# Mutating a minibinder against an AA1-like domain

The target is an AA1-like domain-containing protein from Massariosphaeria phaeospora.

Target sequence: MQPATLLTILASVATASAGLIQRGCYTDSSKAMWGGQTGKDTATATIDTICSSAGLGGHFTAGQEKKHCQDVGYLYPNQKYHFSVKWTAPYGLDVAVLSEDDCKARLKNEVTGCWQGGKSNVAGFEFKSDPENYEGSCNA

Starting binder sequence: QRRRFSRRELRRMRRHLRRIRAARSPAEIKAILRRARRETGLDPDRLHDLIEAVAKRDPAGFEPVATSPEFWRLFVQVQSEPQ

Here is the predicted structure of the unmutated complex.
């Protein structure tokens, strides 16, 4: 039986692991913003669609980063919302699993708590929710 | 639930947006945005919502301002200044 492997999975859910939690709101005068409550609602709705195991959730290998970019031209042209999750493989732990609910909760915290986006490290996962402005589409 | 903006808040912000529309320089736009920030006391998200609320009520008048990347870049610069 491998209960230690299941405890490694606990790292993916632990917002209460204070020693592993780091939060940093982006605070730069050139940084884009979400765009008020309308922008934040758009970001959280996007997060609800992308956190499946086929998206940003599910299985990770060491150092794997999963990303999503959402074109958002509603409030002003060239707006993009970037979301990412990375397994940083702390202490050489090669694999981790991120539940859909944890993916949603962690990415949404950077939207609701940070008007220009932000990142956090929770239990070996790095979560980023990041509004950007640049010409072209997300995949250009 | 978000609190609705009062008629007074909308009217005062509309005056600010008319001045921004007539502004001749980025520095003038930023000065008006600083005054609006001080006058309303709103955080960046709520101030953005107030501007959007005014523009939605008069799109012919204010949609060019509310969709301008330059305007929103200046807005961000002002909101990033120390209080």
């Amino acid at each position: 039986m491998q209960p230690a492997t299941l405890l490694t999975i606990l790292a993916s859910v632990a917002t209460a692991s204070a020693g592993l939690i780091q939060r940093g709101c982006y605070t730069d005068s050139s940084k884009a913003m979400w765009g008020g409550q309308t922008g934040k609602d758009t970001a959280t709705a996007t997060i609800d669609t992308i956190c499946s195991s086929a998206g940003l959730g599910g299985h990770f290998t060491a150092g794997q980063e999963k990303k999503h970019c959402q074109d958002v031209g509603y409030l002003y042209p060239n707006q993009k919302y970037h979301f990412s999750v990375k397994w940083t493989a702390p202490y050489g732990l090669d694999v981790a699993v991120l539940s859909e609910d944890d993916c949603k909760a962690r990415l949404k915290n950077e939207v609701t708590g940070c008007w220009q986006g932000g990142k956090s490290n929770v239990a070996g996962f790095e979560f980023k929710s990041d509004p950007e402005n640049y010409e072209g589409s997300c995949n250009a | 639930q978000r609190r609705r903006f009062s008629r007074r808040e909308l009217r005062r912000m509309r005056r600010h947006l008319r001045r921004i529309r007539a502004a001749r320089s980025p520095a003038e736009i930023k000065a008006i945005l600083r005054r609006a920030r001080r006058e309303t006391g709103l955080d960046p998200d709520r101030l953005h919502d107030l501007i959007e609320a005014v523009a939605k009520r008069d799109p012919a008048g204010f949609e060019p301002v509310a969709t301008s990347p330059e305007f929103w870049r200046l807005f961000v610069q002002v909101q990033s200044e120390p209080q």

All structures and outcomes here are computed rather than measured, and real binding may differ.

## Helix 3 and its neighbors

The starting binder is the first incumbent, the design to beat. Its P44 rests on target W115, and its H48 lies against target M33, G35, G36 and L75. What does P44G+H48I do?

Result: Predicted binding is weaker. G44 only grazes W115, while I48 keeps the target glycines but loses M33 and L75. Binder F75 and S80 also lose contacts, although R2 gains a salt bridge and D45 meets target Q37. Removing either ring could cost packing.

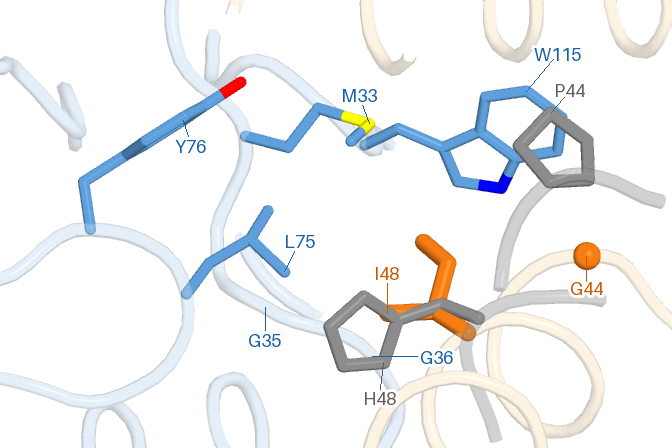
P44G+H48I near target M33, G35, G36 and W115, with old side chains gray, new ones orange and target residues blue. Each close-up shows one of several predicted models, with close polar atoms joined by dashes; the text counts only contacts that most of the models share.

Binder D45 forms a salt bridge with target K40, and binder F75 sits against target M33. How does D45E+F75L fare?

Result: It scores far below the incumbent, and no reliable binding arrangement emerges. Glutamate keeps the charge and leucine stays hydrophobic, so length or shape may matter, but the two effects cannot be separated.

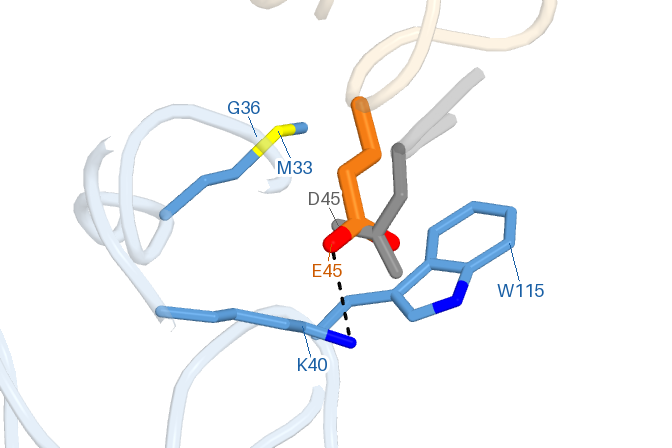
D45E with target M33, G36, K40 and W115.

Binder A66, in helix 4, has no consistent contact with the target. What follows from A66F?

Result: The mutation is predicted to be beneficial and joins the incumbent. F66 reaches target L75, binder E52 now leans on target Y74, and D45 keeps its salt bridge with less packing. The ring probably buries hydrophobic surface that alanine is too short to cover.

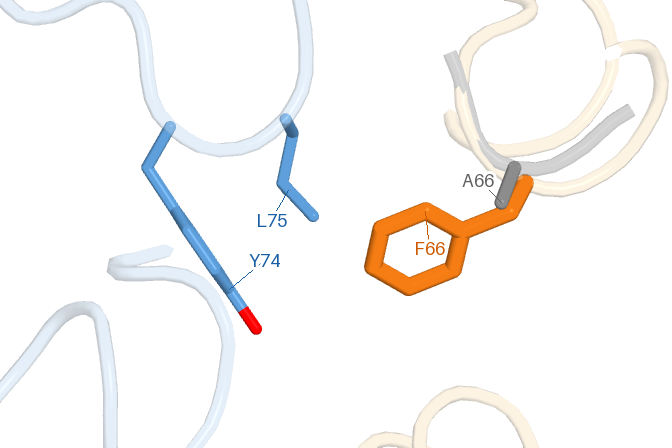
A66F beside target Y74 and L75.

Binder D45, in helix 3, still pairs with target K40. What happens with D45G alone?

Result: Predicted binding is much weaker, with no dependable placement on the target. This isolates D45 as important. Glycine removes the charge partner for K40 and may also loosen the helix.

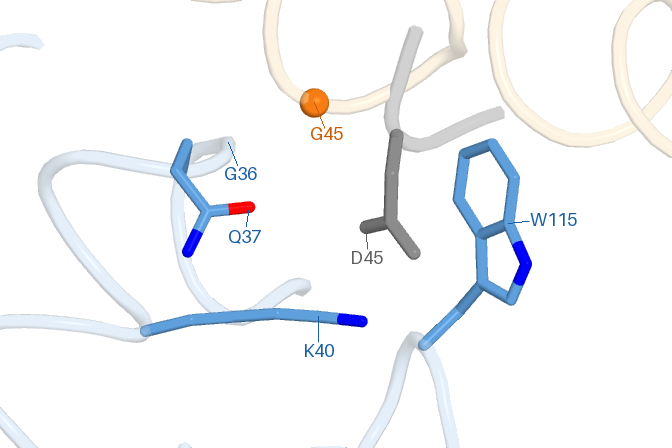
D45G near target G36, Q37, K40 and W115.

## Around target M33 and W115

Binder F75, in helix 5, touches target M33. How does F75M compare?

Result: It is a far poorer predicted binder. M75 still meets M33, but binder H48 loses target L75 and binder E52 loses target Y74. A rigid ring may brace the interface in a way that flexible methionine cannot, which would also fit the earlier leucine design.

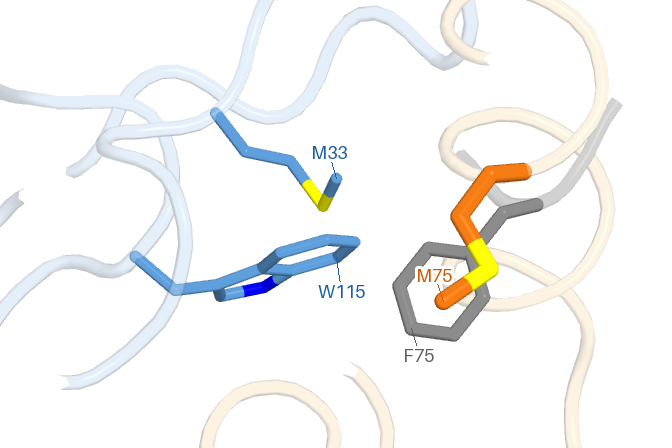
F75M with target M33 and W115.

Binder P44 contacts target W115, while binder H48 now spans target M33, G35, G36, Y74 and L75. What is the effect of P44Y+H48W?

Result: The pair is strongly disfavored by the calculation. Y44 retains W115, and W48 trades Y74 and L75 for target Y76. The binder shifts, bringing D45 against target Q37 and K40 but breaking E52's hydrogen bonds to target T38 and Y74. Either larger ring could be forcing the move.

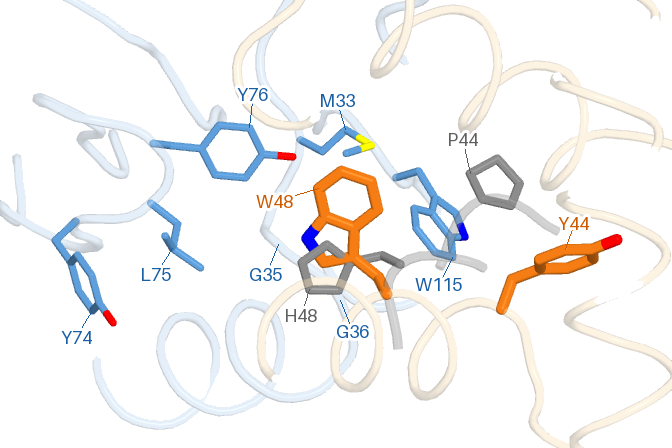
P44Y+H48W among target M33, G35, G36, Y74, L75, Y76 and W115.

Binder Q1, at the flexible N terminus, makes no lasting contact, whereas binder V76 nestles among target S29, M33 and W115. Where does Q1H+V76D land?

Result: Far below the incumbent, and the complex cannot be modelled with confidence. V76D is the likelier cause, though it is not tested alone: burying a carboxylate against methionine and tryptophan costs it water without supplying a charge partner.

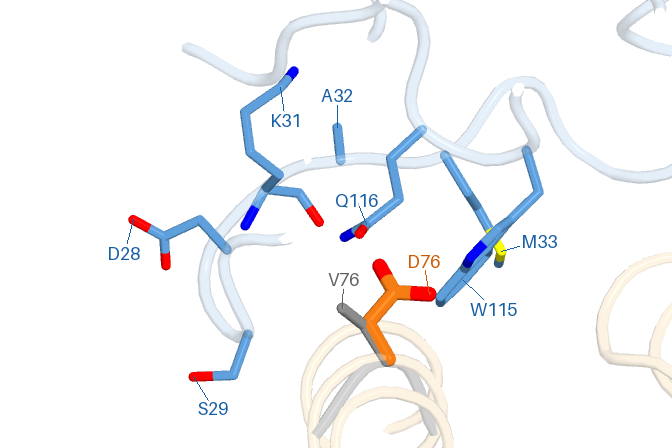
V76D laid onto the earlier design's pose, near target S29, M33 and W115.

## The polar face of helix 3

Binder D49 hydrogen-bonds to the backbone of target Q37, and binder Q1 remains uninvolved. What does Q1R+D49S do?

Result: Predicted binding is much weaker. R1 finds no steady partner and S49 keeps the hydrogen bond, yet the binder shifts, taking F66 off target L75 and P69 off target Y76. Shorter serine might make that bond only by repositioning the binder, though R1 cannot be excluded.

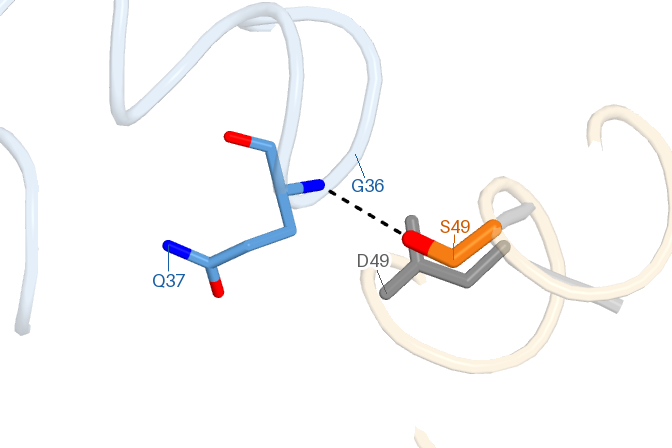
D49S beside target G36 and Q37.

Binder D45 pairs with target K40, and binder F66 covers target L75. How is D45W+F66P judged?

Result: It is predicted to be highly deleterious, leaving no credible bound arrangement. Tryptophan replaces a charge partner with bulk, while proline removes an aromatic ring and may distort helix 4. Either could suffice.

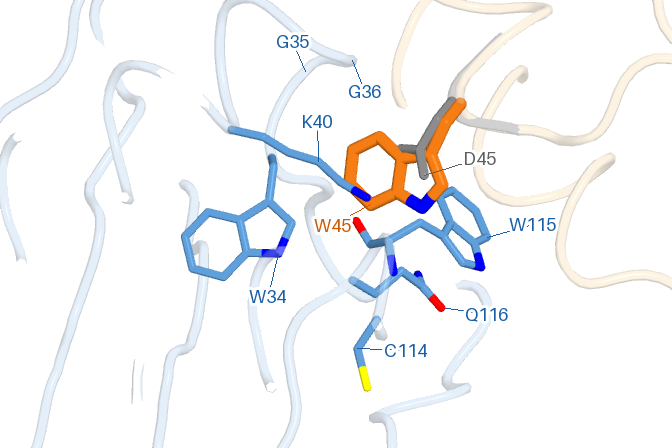
D45W laid onto the earlier design's pose, near target G36, K40 and W115.

Binder E52 hydrogen-bonds to target T38 and Y74 and lies against the latter's ring, while binder Q77 just brushes target S29. What comes of E52M+Q77H?

Result: The design scores far below the incumbent. H77 stays as marginal as Q77, but M52 has no stable contact. Binder H48 and F66 lose target L75, and binder P69 loses target Y76. Methionine cannot replace the carboxylate's bonds to two hydroxyls, making E52M the more plausible cause.

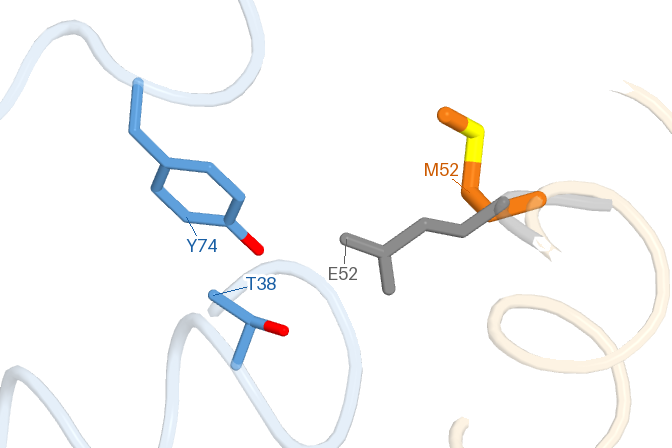
E52M with target T38 and Y74.

## Across helices 3, 4 and 5

Binder H48 lies over target M33, G35, G36, Y74 and L75, and binder S80 touches target S29. What about H48F+S80N?

Result: Predicted binding is stronger, and both mutations are carried forward. F48 keeps M33 and the glycines, exchanging Y74 and L75 for target Y76. N80 keeps S29 and adds hydrogen bonds to target Q116 and the backbone of target D28. Binder P69 moves from Y76 to target P77, and E52 packs less against Y74. A flat nonpolar ring plausibly suits the exposed glycine backbone, and an amide suits the polar rim, but their contributions are not separable.

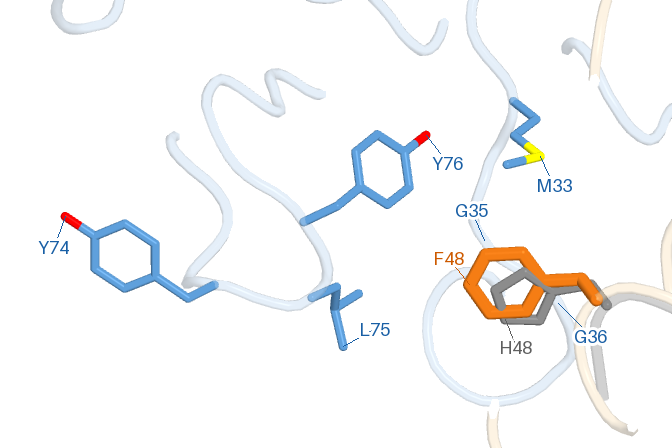
H48F over target M33, G35, G36, Y74, L75 and Y76.

Binder S68 sits in a loop without a regular target partner, and binder D45 holds target K40. What does D45K+S68F bring?

Result: The calculation strongly disfavors it and finds no trustworthy pose. Lysine puts a positive charge opposite K40, probably turning attraction into repulsion. Little can be concluded about S68F.

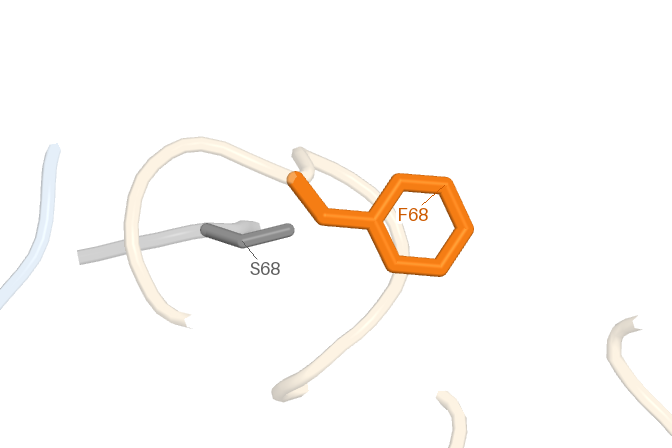
S68F laid onto the earlier design's pose, with no target residue close enough to draw.

Binder P44 meets target W115, and binder D49 bonds to the backbone of target Q37. How does P44Y+D49T perform?

Result: It is a much poorer predicted binder, with its position on the target unresolved. Tyrosine may crowd W115, and threonine, like serine, lacks aspartate's charge and reach. Neither explanation is tested separately.

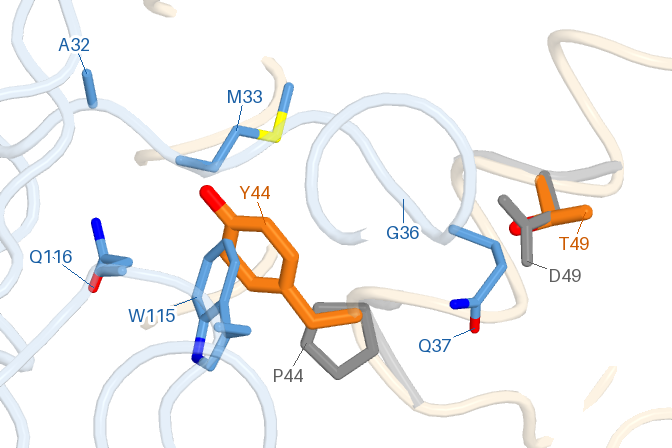
P44Y+D49T laid onto the earlier design's pose, near target M33, G36, Q37 and W115.

Binder D45 faces target K40, and binder F48 covers target M33, G35, G36 and Y76. What is the outcome of D45K+F48L?

Result: Predicted binding is far weaker, and no convincing complex forms. Charge reversal could account for this alone. Leucine may also cover the glycines less well than a ring, but that remains uncertain.

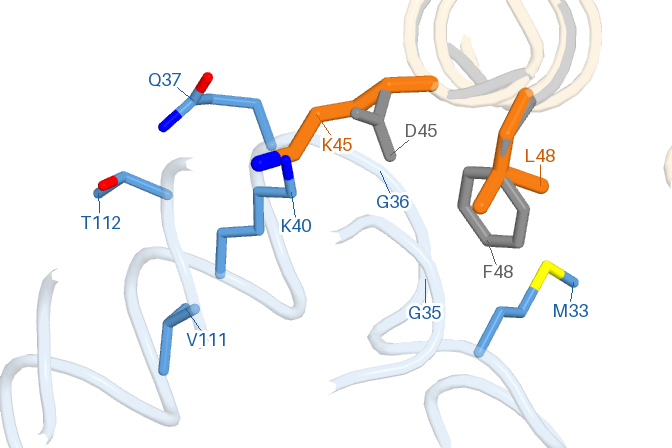
D45K+F48L laid onto the earlier design's pose, near target M33, G35, G36 and K40.

Binder P44 and F66 rest on target W115 and L75, respectively. What happens with P44G+F66A?

Result: The pair is predicted to be strongly deleterious. G44 hardly reaches W115, A66 leaves L75, and binder E52 loses its bond to target T38. Helix 5 picks up contacts, including F75 on W115, and N80 switches from target D28 to T27. These apparently cannot offset the lost packing, consistent with the earlier gain from A66F alone.

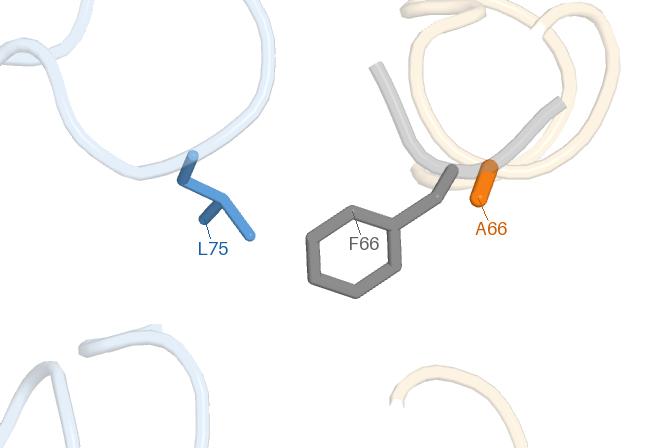
F66A beside target L75.

Binder V76 touches target S29, M33 and W115, and binder Q79 also lies against W115. How does V76I+Q79M compare?

Result: It is favored by the calculation and becomes the incumbent. I76 keeps valine's partners and adds target A32, while M79 stays on W115. An extra carbon probably fills space, and methionine offers tryptophan a less polar neighbor than glutamine does. Either or both may supply the gain.

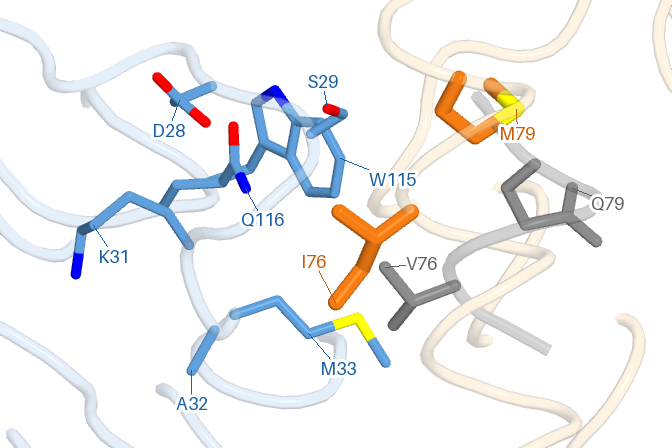
V76I+Q79M near target S29, A32, M33 and W115.

Binder P44 still contacts target W115, and binder F66 target L75. What does P44I+F66E do?

Result: It scores far below the incumbent, with no well-defined placement. Glutamate brings charge to a hydrophobic contact, and isoleucine lacks proline's compact ring and backbone constraint. Both are plausible causes.

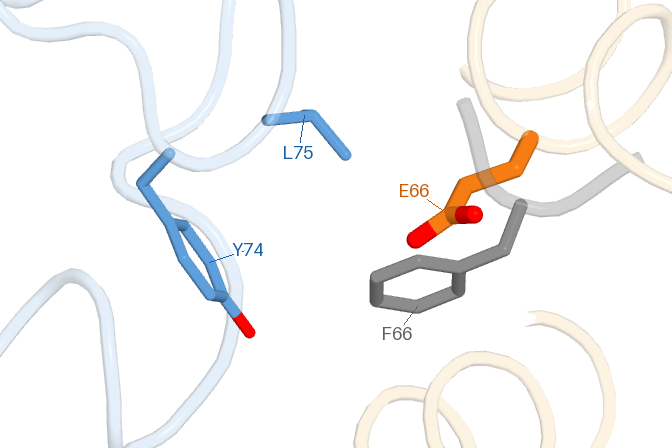
F66E near target Y74 and L75.

## The whole interface

The best design carries H48F+A66F+V76I+Q79M+S80N. It is a far better predicted binder than the start, and its interface is modelled with confidence.

Final binder sequence: QRRRFSRRELRRMRRHLRRIRAARSPAEIKAILRRARRETGLDPDRLFDLIEAVAKRDPAGFEPVFTSPEFWRLFIQVMNEPQ

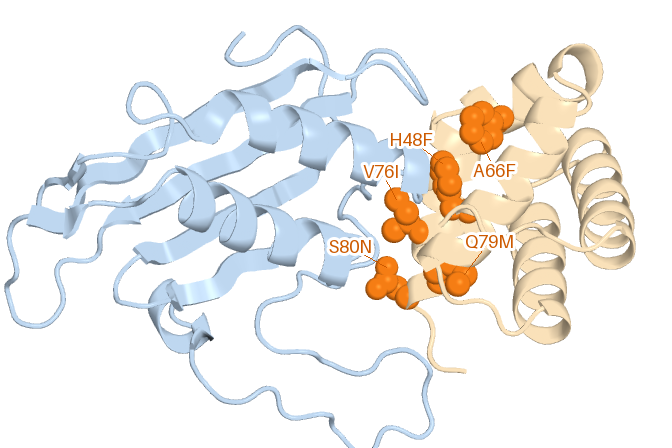
The final complex, with the target pale blue, the binder pale orange and side chains that differ from the start as orange spheres.

The predictions favor hydrophobic cover over target M33, L75 and W115. Binder F48 lies across target M33, G35 and G36, reaching L75 in the final model, and binder F66 also covers L75. Binder W72, never mutated, meets target M33 and Y76. Binder I76 and M79 supply nonpolar partners for W115, with P44 alongside. Single mutations support phenylalanine at binder positions 66 and 75; the evidence for P44, F48, I76 and M79 comes only from pairs.

Around this patch, the predictions favor specific polar partners: binder D45 for target K40, D49 for the backbone of target Q37, E52 for target T38 and Y74, and N80 for target Q116 and the D28 backbone. D45 has the firmest support, since every design replacing it, even with glutamate, loses a reliable pose.

The calculations argue against removing or reversing those acidic charges, putting acids at binder positions 66 or 76, replacing P44, or giving up the rings at 66 and 75. At binder position 48, designs with aliphatic side chains or bulky tryptophan are disfavored, although each carries another mutation that may be responsible.